The target is a 5'-deoxynucleotidase from a Candidatus Saccharibacteria bacterium. Its binding site is helical, running mainly from Lys164 to Gly180, and mixes charged side chains with small nonpolar ones.

Target sequence: MEKPTHEQVQGLIGEVVIPFYMVERDMLLPNMPEGRRRNENDAEHSWSVAMLACTLAPHIDEKLDVGLVAQFAIVHDLVEVFANDTSVWADSTALDSKENNEAKALEQLKQNFGHFPWLTETVEAYEAQESDEARYVRAIDKYIALCIRFMDGGEFYREKGITKHKFDKNLATHRVKAHGHKGVAEYYEAIRTLYEQHPEHFAPPSTRGQDTTA

Starting binder, a 93-residue minibinder: HLTKEEMEARAQQRNADTRAELREVVQEYGRELGITAAQIDGIIPEVLARYDEAVVEHRAQVPPEEDQGVPSSVYFDIVPVGLLAQVQANRNQ

This is the structural model for those sequences.
Amino acid sequence: MEKPTHEQVQGLIGEVVIPFYMVERDMLLPNMPEGRRRNENDAEHSWSVAMLACTLAPHIDEKLDVGLVAQFAIVHDLVEVFANDTSVWADSTALDSKENNEAKALEQLKQNFGHFPWLTETVEAYEAQESDEARYVRAIDKYIALCIRFMDGGEFYREKGITKHKFDKNLATHRVKAHGHKGVAEYYEAIRTLYEQHPEHFAPPSTRGQDTTA
Amino acid sequence: HLTKEEMEARAQQRNADTRAELREVVQEYGRELGITAAQIDGIIPEVLARYDEAVVEHRAQVPPEEDQGVPSSVYFDIVPVGLLAQVQANRNQ
């Protein structure tokens, strides 16, 4: 295997690593000190998924390769991040569907970083969702998001105007992904039950069509 | 102070709106999961039939004057049942 040049390594850092620090997720970090309130970035997210997925793996599925779980967690968000940024690389018809944008992002990643075979092969293997480890990491990704947002007592959902209706609607596809691993699905359903017990976490329903008291 | 006719009209409209929303959600999330348009078309009637059953069950348990419709946590859970089955079937191909 050829050694990368210094320019190739600098390109990886500048085009992949640093942008991950700069991409803010729509995920308010719970319990931050006053004046330091901020959203999670993609690097923090990837680390949190890796930590939880690797920690739980031996407890809920002994057959998982924990080393591969860690590798998938590190790269799992790369295609999605690049898909949000691919309009810079694509023509003016950037109204393409999410799945088309992700397919383009994966091909662009392979084209730009094909000289780093671990990176491109691992991203492709994750995106295929064909291994137990890939499906497990995606399931953990959906589970940890609910756990973290629960910890702020509903601050994020109320600020964003997320009603129980919109929350349940959004969960329909996330639940499919979380059930990609049976052991994780069990935890996912437990946190869903906890949300059912805490309707105060959500914004109130729309006032349209709602009669107010006189 | 709603009349019987007003309660039924609101229930009918609510159910129509929910059926339309469920169809839209199956279509959108089916595409996101890589399910074909033909497979999505096959899932939609099953989802809507399960919703219709949930409406019947809900009305049997709740007095008409208290009926606010099937809770969203119940009817949106119908969507992933059909989608999961299709995702697994496609994987096994």

The binder meets the site through its helices 1 and 3. All structures here are computed, and every verdict on binding comes from scoring them rather than from measurement. Each candidate is compared with the reference, the best design so far, and all changes are to the binder.

What does Ser73Asp/Pro80Lys, in helix 3, do to the starting design?

Prediction: It scores far below the reference. Ser73 hydrogen-bonds through its backbone to the target's Asp168, and Pro80 rests on the target's Ala172. The candidate cannot be placed reliably. An acid beside Asp168 or a long cation over Ala172 could be responsible.

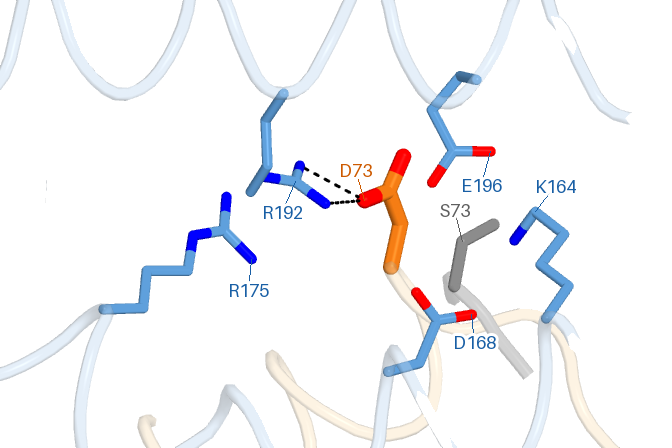
Ser73Asp near the target's Asp168 and Lys164, with the old side chain gray, the new one orange and target residues blue. In every panel, a dashed line is a polar contact in that particular model; only those that persist from model to model count as bonds in the text.

How does Ser72Leu, in helix 3, fare?

Prediction: Computed binding goes down sharply. Ser72 nestles against the target's Asp168 and hydrogen-bonds to it, whereas leucine yields no dependable model of the complex. Its bulk and lack of a hydroxyl probably suit this polar spot poorly.

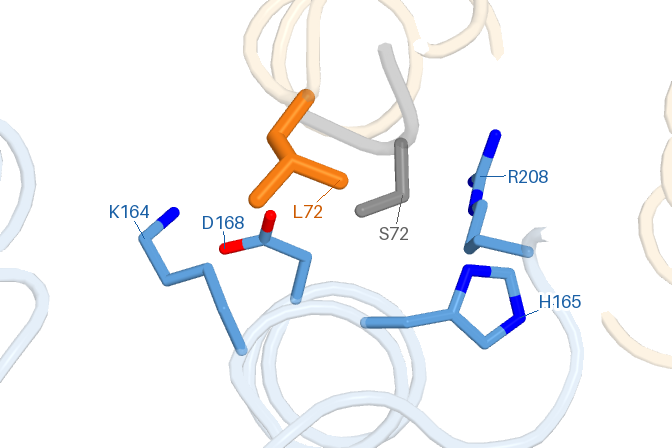
Ser72Leu with the target's Lys164, His165 and Asp168.

What follows from Arg31Glu/Gly82Ala, in helices 1 and 3?

Prediction: Predicted affinity is higher, and this becomes the reference. Arg31 only grazes the target's Glu99, and neither new residue holds a lasting contact. Elsewhere, the binder's Ser72 gains contact with His165 and its Asp77 forms a salt bridge with Arg175, while its Leu83 eases off Val176. Alanine may steady helix 3 better than glycine, but neither change is tested alone.

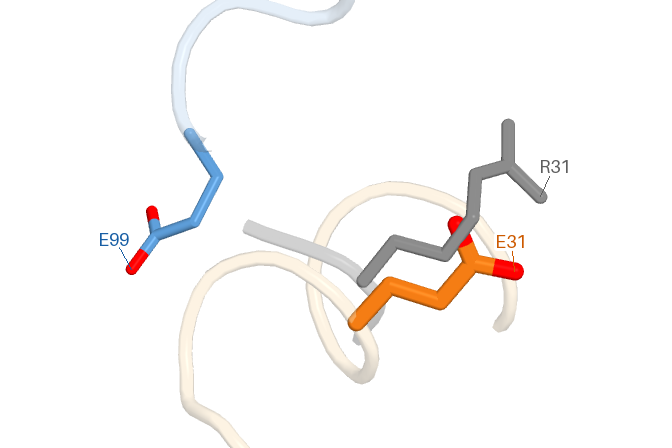
Arg31Glu and the target's Glu99.

Does Thr18Arg, in helix 1, make a difference?

Prediction: The score is about the same, and Thr18 stays. Neither side chain engages the target consistently, so the added charge seems to find no partner.

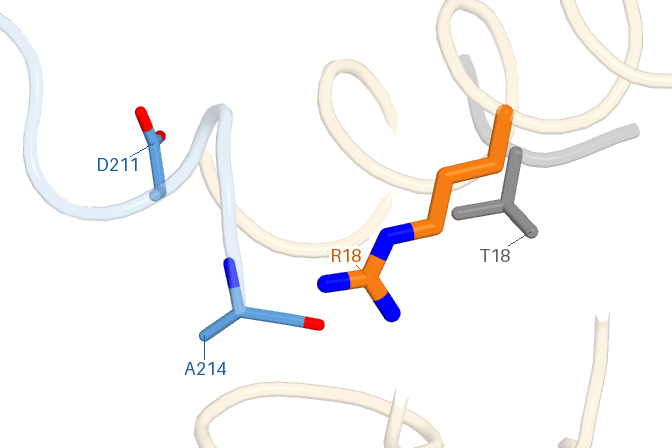
Thr18Arg with the target's Asp211 and Ala214.

Where does Leu33Val/Asp77Glu, in helices 1 and 3, stand?

Prediction: It is inferior by the score. Leu33 spans the target's Val176 and Lys177, but the shorter valine reaches only Val176. Asp77 pairs with the target's Arg175 and Arg192, whereas glutamate keeps only Arg175. The binder's Leu83 returns to Val176, apparently without making up for these losses, either of which could matter.

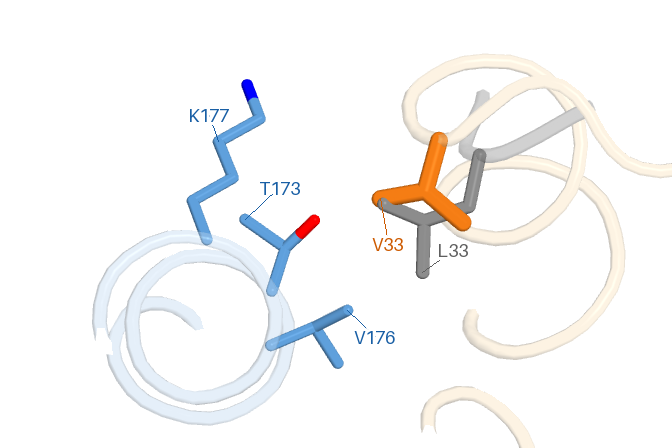
Leu33Val with the target's Thr173, Val176 and Lys177.

What is the effect of Val81Arg, in helix 3?

Prediction: Predicted binding is stronger, and Arg81 is carried forward. Valine has no regular partner on the target, while arginine lies near the target's Arg175. Two positive charges would ordinarily repel, so the contacts do not explain the gain.

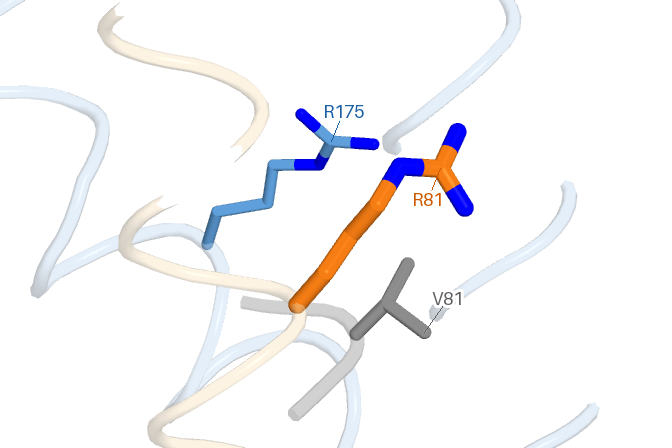
Val81Arg and the target's Arg175.

How does Glu31Lys, in helix 1, compare?

Prediction: Computed binding holds roughly level, and Glu31 remains. Glutamate brushes the target's Glu99, and lysine brushes both Ser97 and Glu99. Charge seems to matter little at this fringe, which argues against charge reversal as the source of the earlier Arg31Glu/Gly82Ala gain.

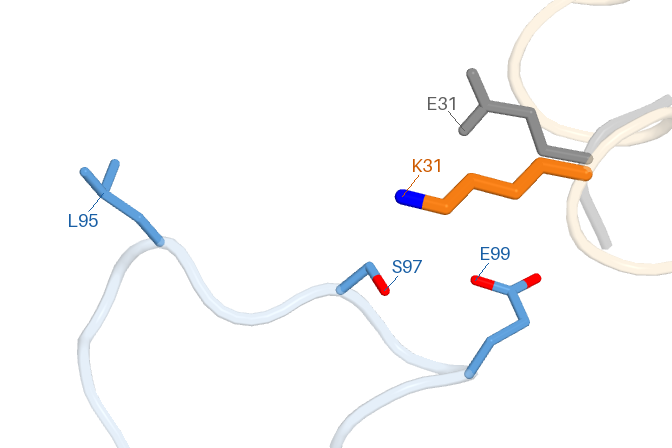
Glu31Lys with the target's Leu95, Ser97 and Glu99.

What happens with Glu28Phe, in helix 1?

Prediction: Predicted affinity is much lower. Glu28 has no persistent contact with the target, yet with phenylalanine the binder's position becomes uncertain. No lost contact accounts for this, though a large nonpolar ring might disturb how the helix settles.

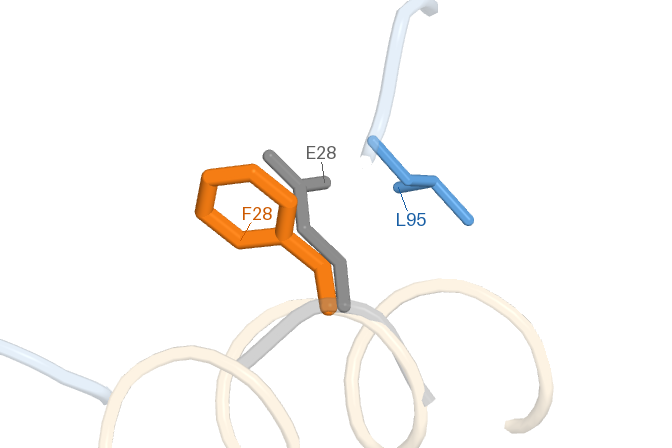
Glu28Phe near the target's Leu95, with the candidate superimposed on the reference's pose.

How does the score respond to Glu31Asp, in helix 1?

Prediction: It hardly moves, so the reference stands. The shorter acid skims the target's Glu99 just as glutamate does. The binder's Glu21 stops leaning on Lys169, at no evident cost.

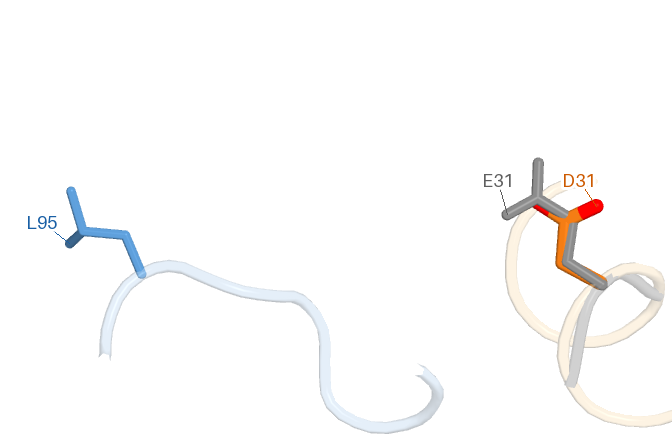
Glu31Asp and the target's Leu95.

What comes of Tyr29Arg, in helix 1?

Prediction: The candidate scores below the reference. Tyr29 hydrogen-bonds to the backbone of the target's Lys169 and covers Ala172 and Thr173, of which arginine keeps only Thr173. The binder's Leu33 picks up Thr173, but its Glu32 loses a salt bridge with Lys177 and its Val79 leaves Ala172. A flat ring tipped with a hydroxyl likely fits these small residues better than a flexible cation.

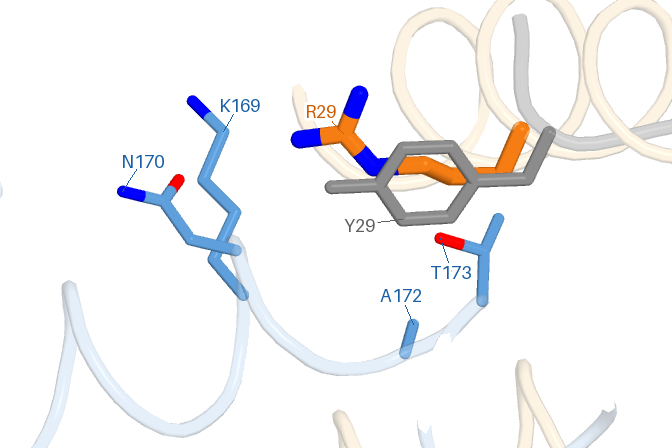
Tyr29Arg with the target's Lys169, Ala172 and Thr173.

What does Pro80Phe, in helix 3, bring?

Prediction: It is superior by the score and becomes the reference. Proline here touches the target's Ala172 and Arg175, while phenylalanine lies across Arg175, Val176 and His179. The binder's Val87 also reaches Val176, although its Glu21 and Val79 lose packing with Lys169 and Ala172, respectively. The broad ring plausibly buries more surface, and removing proline may also relax the helix.

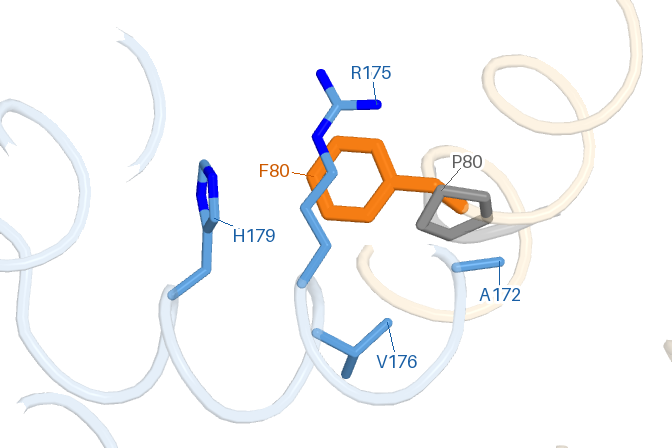
Pro80Phe with the target's Ala172, Arg175, Val176 and His179.

Does Glu32Gln, in helix 1, alter the outcome?

Prediction: Predicted affinity is essentially unchanged, and Glu32 is kept. Its salt bridge with the target's Lys177 gives way to glancing contacts with Glu99 and Thr173. That ion pair appears dispensable, perhaps because water competes for it.

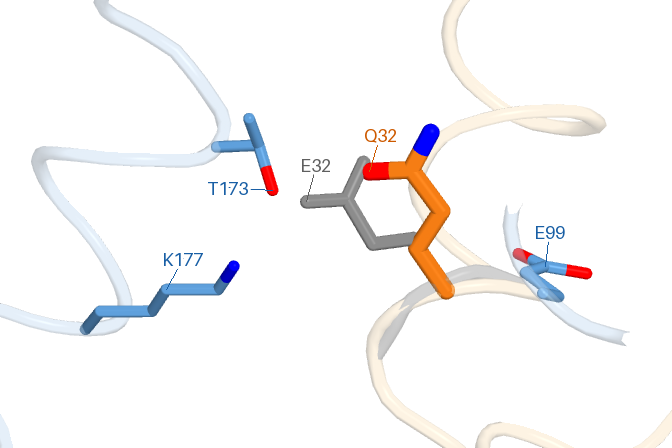
Glu32Gln with the target's Glu99, Thr173 and Lys177.

How does Phe76Val/Phe80Gln, in helix 3, perform?

Prediction: Predicted binding is far weaker. Phe76 lies against the target's His165, Asp168 and Lys169, and Phe80 against Arg175, Val176 and His179. With both rings gone, no trustworthy arrangement emerges. A small valine and a polar glutamine probably cover too little of the site, though their shares of the loss cannot be separated.

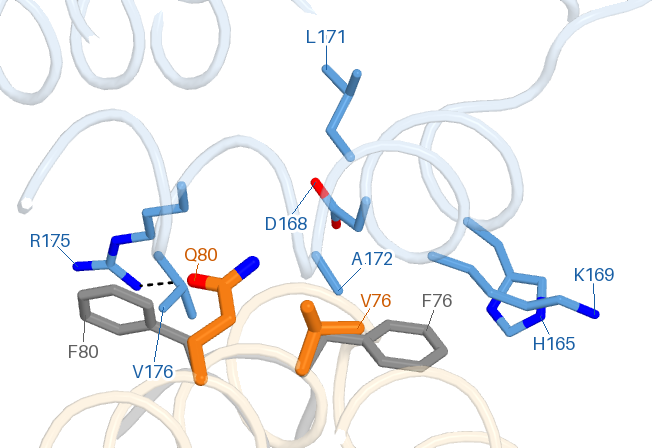
Phe76Val/Phe80Gln with target residues including His165, Asp168, Lys169, Arg175 and Val176.

What about Phe80Leu/Leu83Ile, also in helix 3?

Prediction: Computed binding goes down steeply. Leu80 keeps the target's Arg175 and Val176 but misses His179, while Ile83 presses on Val176, which Leu83 only grazes. The binder's Val87 loses Val176, its Arg81 moves away from Arg175, and its Glu21 regains packing with Lys169. Leucine may lack the ring's reach, but the extra branching of isoleucine near the backbone could also be at fault.

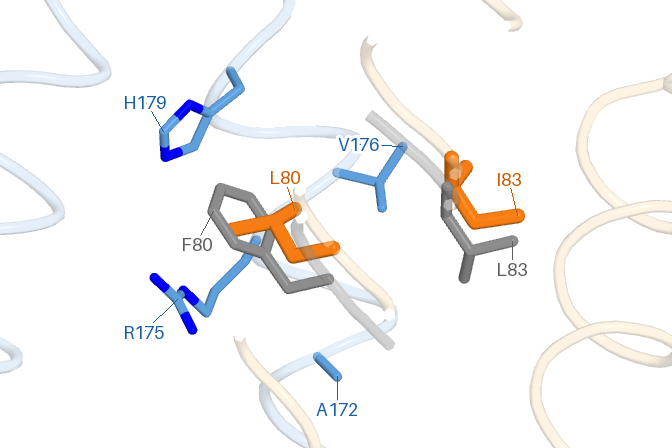
Phe80Leu/Leu83Ile with the target's Ala172, Arg175, Val176 and His179.

Where does Ser72Arg/Arg91Tyr, in helix 3, land?

Prediction: It scores far below the reference. Arg72 touches and hydrogen-bonds to the target's His165 but gives up serine's hold on Asp168. Tyr91 stays against the target's Arg135 and adds a hydrogen bond to Arg138. The binder sits differently: its Leu33 gains Thr173, but its Glu21 loses the bonds to His165 and Lys169, and its Val25 leaves Lys169. Bulk at position 72 is a likely cause, given Ser72Leu, although Tyr91 may contribute.

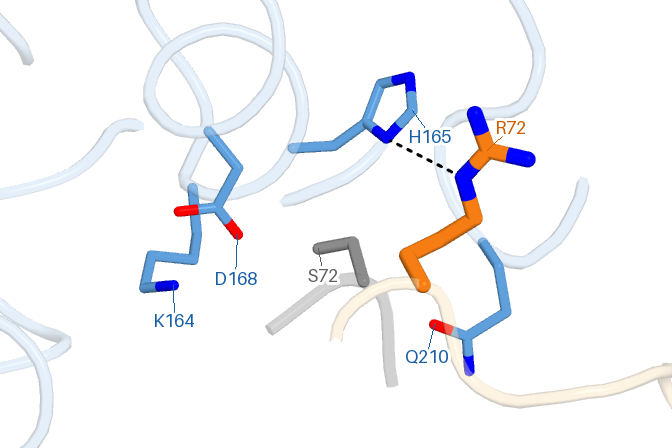
Ser72Arg with the target's Lys164, His165 and Asp168.

How does Phe76Tyr, in helix 3, measure up?

Prediction: It scores about level with the reference, which keeps Phe76. Tyrosine still lies against the target's Asp168 and Lys169, though no longer His165. The binder's Glu32 gains a salt bridge with Lys98 as its Glu21 loses one with Lys169. Retaining the ring seems to preserve enough of the fit.

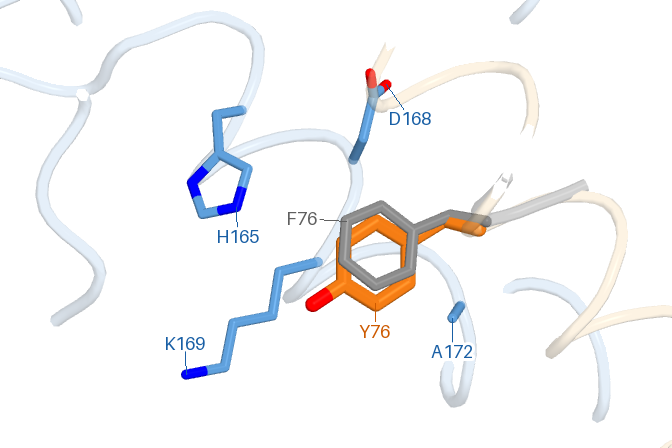
Phe76Tyr with the target's His165, Asp168, Lys169 and Ala172.

What results from Arg91Met, in helix 3?

Prediction: Computed binding stays much the same, and Arg91 is retained. Both long side chains rest against the target's Arg135. Methionine removes a pairing of positive charges without clear benefit, suggesting that the repulsion is mild.

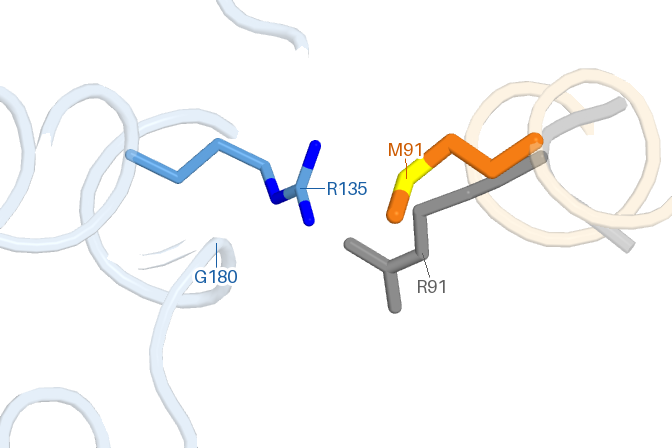
Arg91Met with the target's Arg135 and Gly180.

The best design overall carries Arg31Glu/Pro80Phe/Val81Arg/Gly82Ala. It scores far above the starting design, and its interface is modelled with confidence.

Final binder: HLTKEEMEARAQQRNADTRAELREVVQEYGEELGITAAQIDGIIPEVLARYDEAVVEHRAQVPPEEDQGVPSSVYFDIVFRALLAQVQANRNQ

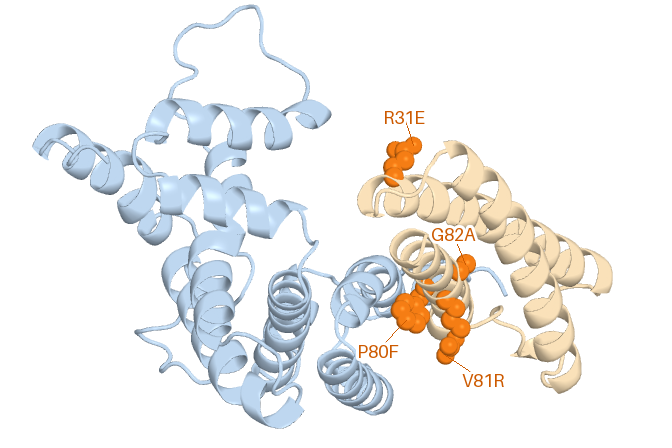
The final complex, with the target pale blue, the binder pale orange and side chains that differ from the start shown as orange spheres.

The predictions favor a binder that lays aromatic rings along the target's helical site. These are Tyr29, bonded to the backbone of Lys169 and covering Ala172 and Thr173; phenylalanine or tyrosine at 76, over Asp168 and Lys169; and Phe80, across Arg175, Val176 and His179. The binder's nonpolar Leu33, Leu84 and Val87 surround the target's Val176. Its small, polar Ser72 and Ser73 hydrogen-bond to Asp168, and its Asp77 pairs with Arg175. Arg81 and the Glu31/Ala82 combination are favored too, for less certain reasons.

Binder positions 18, 31, 32 and 91 tolerate the single changes tried. The predictions disfavor bulk at 72, phenylalanine at 28 and arginine at 29. They also disfavor, on the evidence of paired changes only, giving up the rings at 76 and 80, Ser73Asp/Pro80Lys, Phe80Leu/Leu83Ile and Leu33Val/Asp77Glu.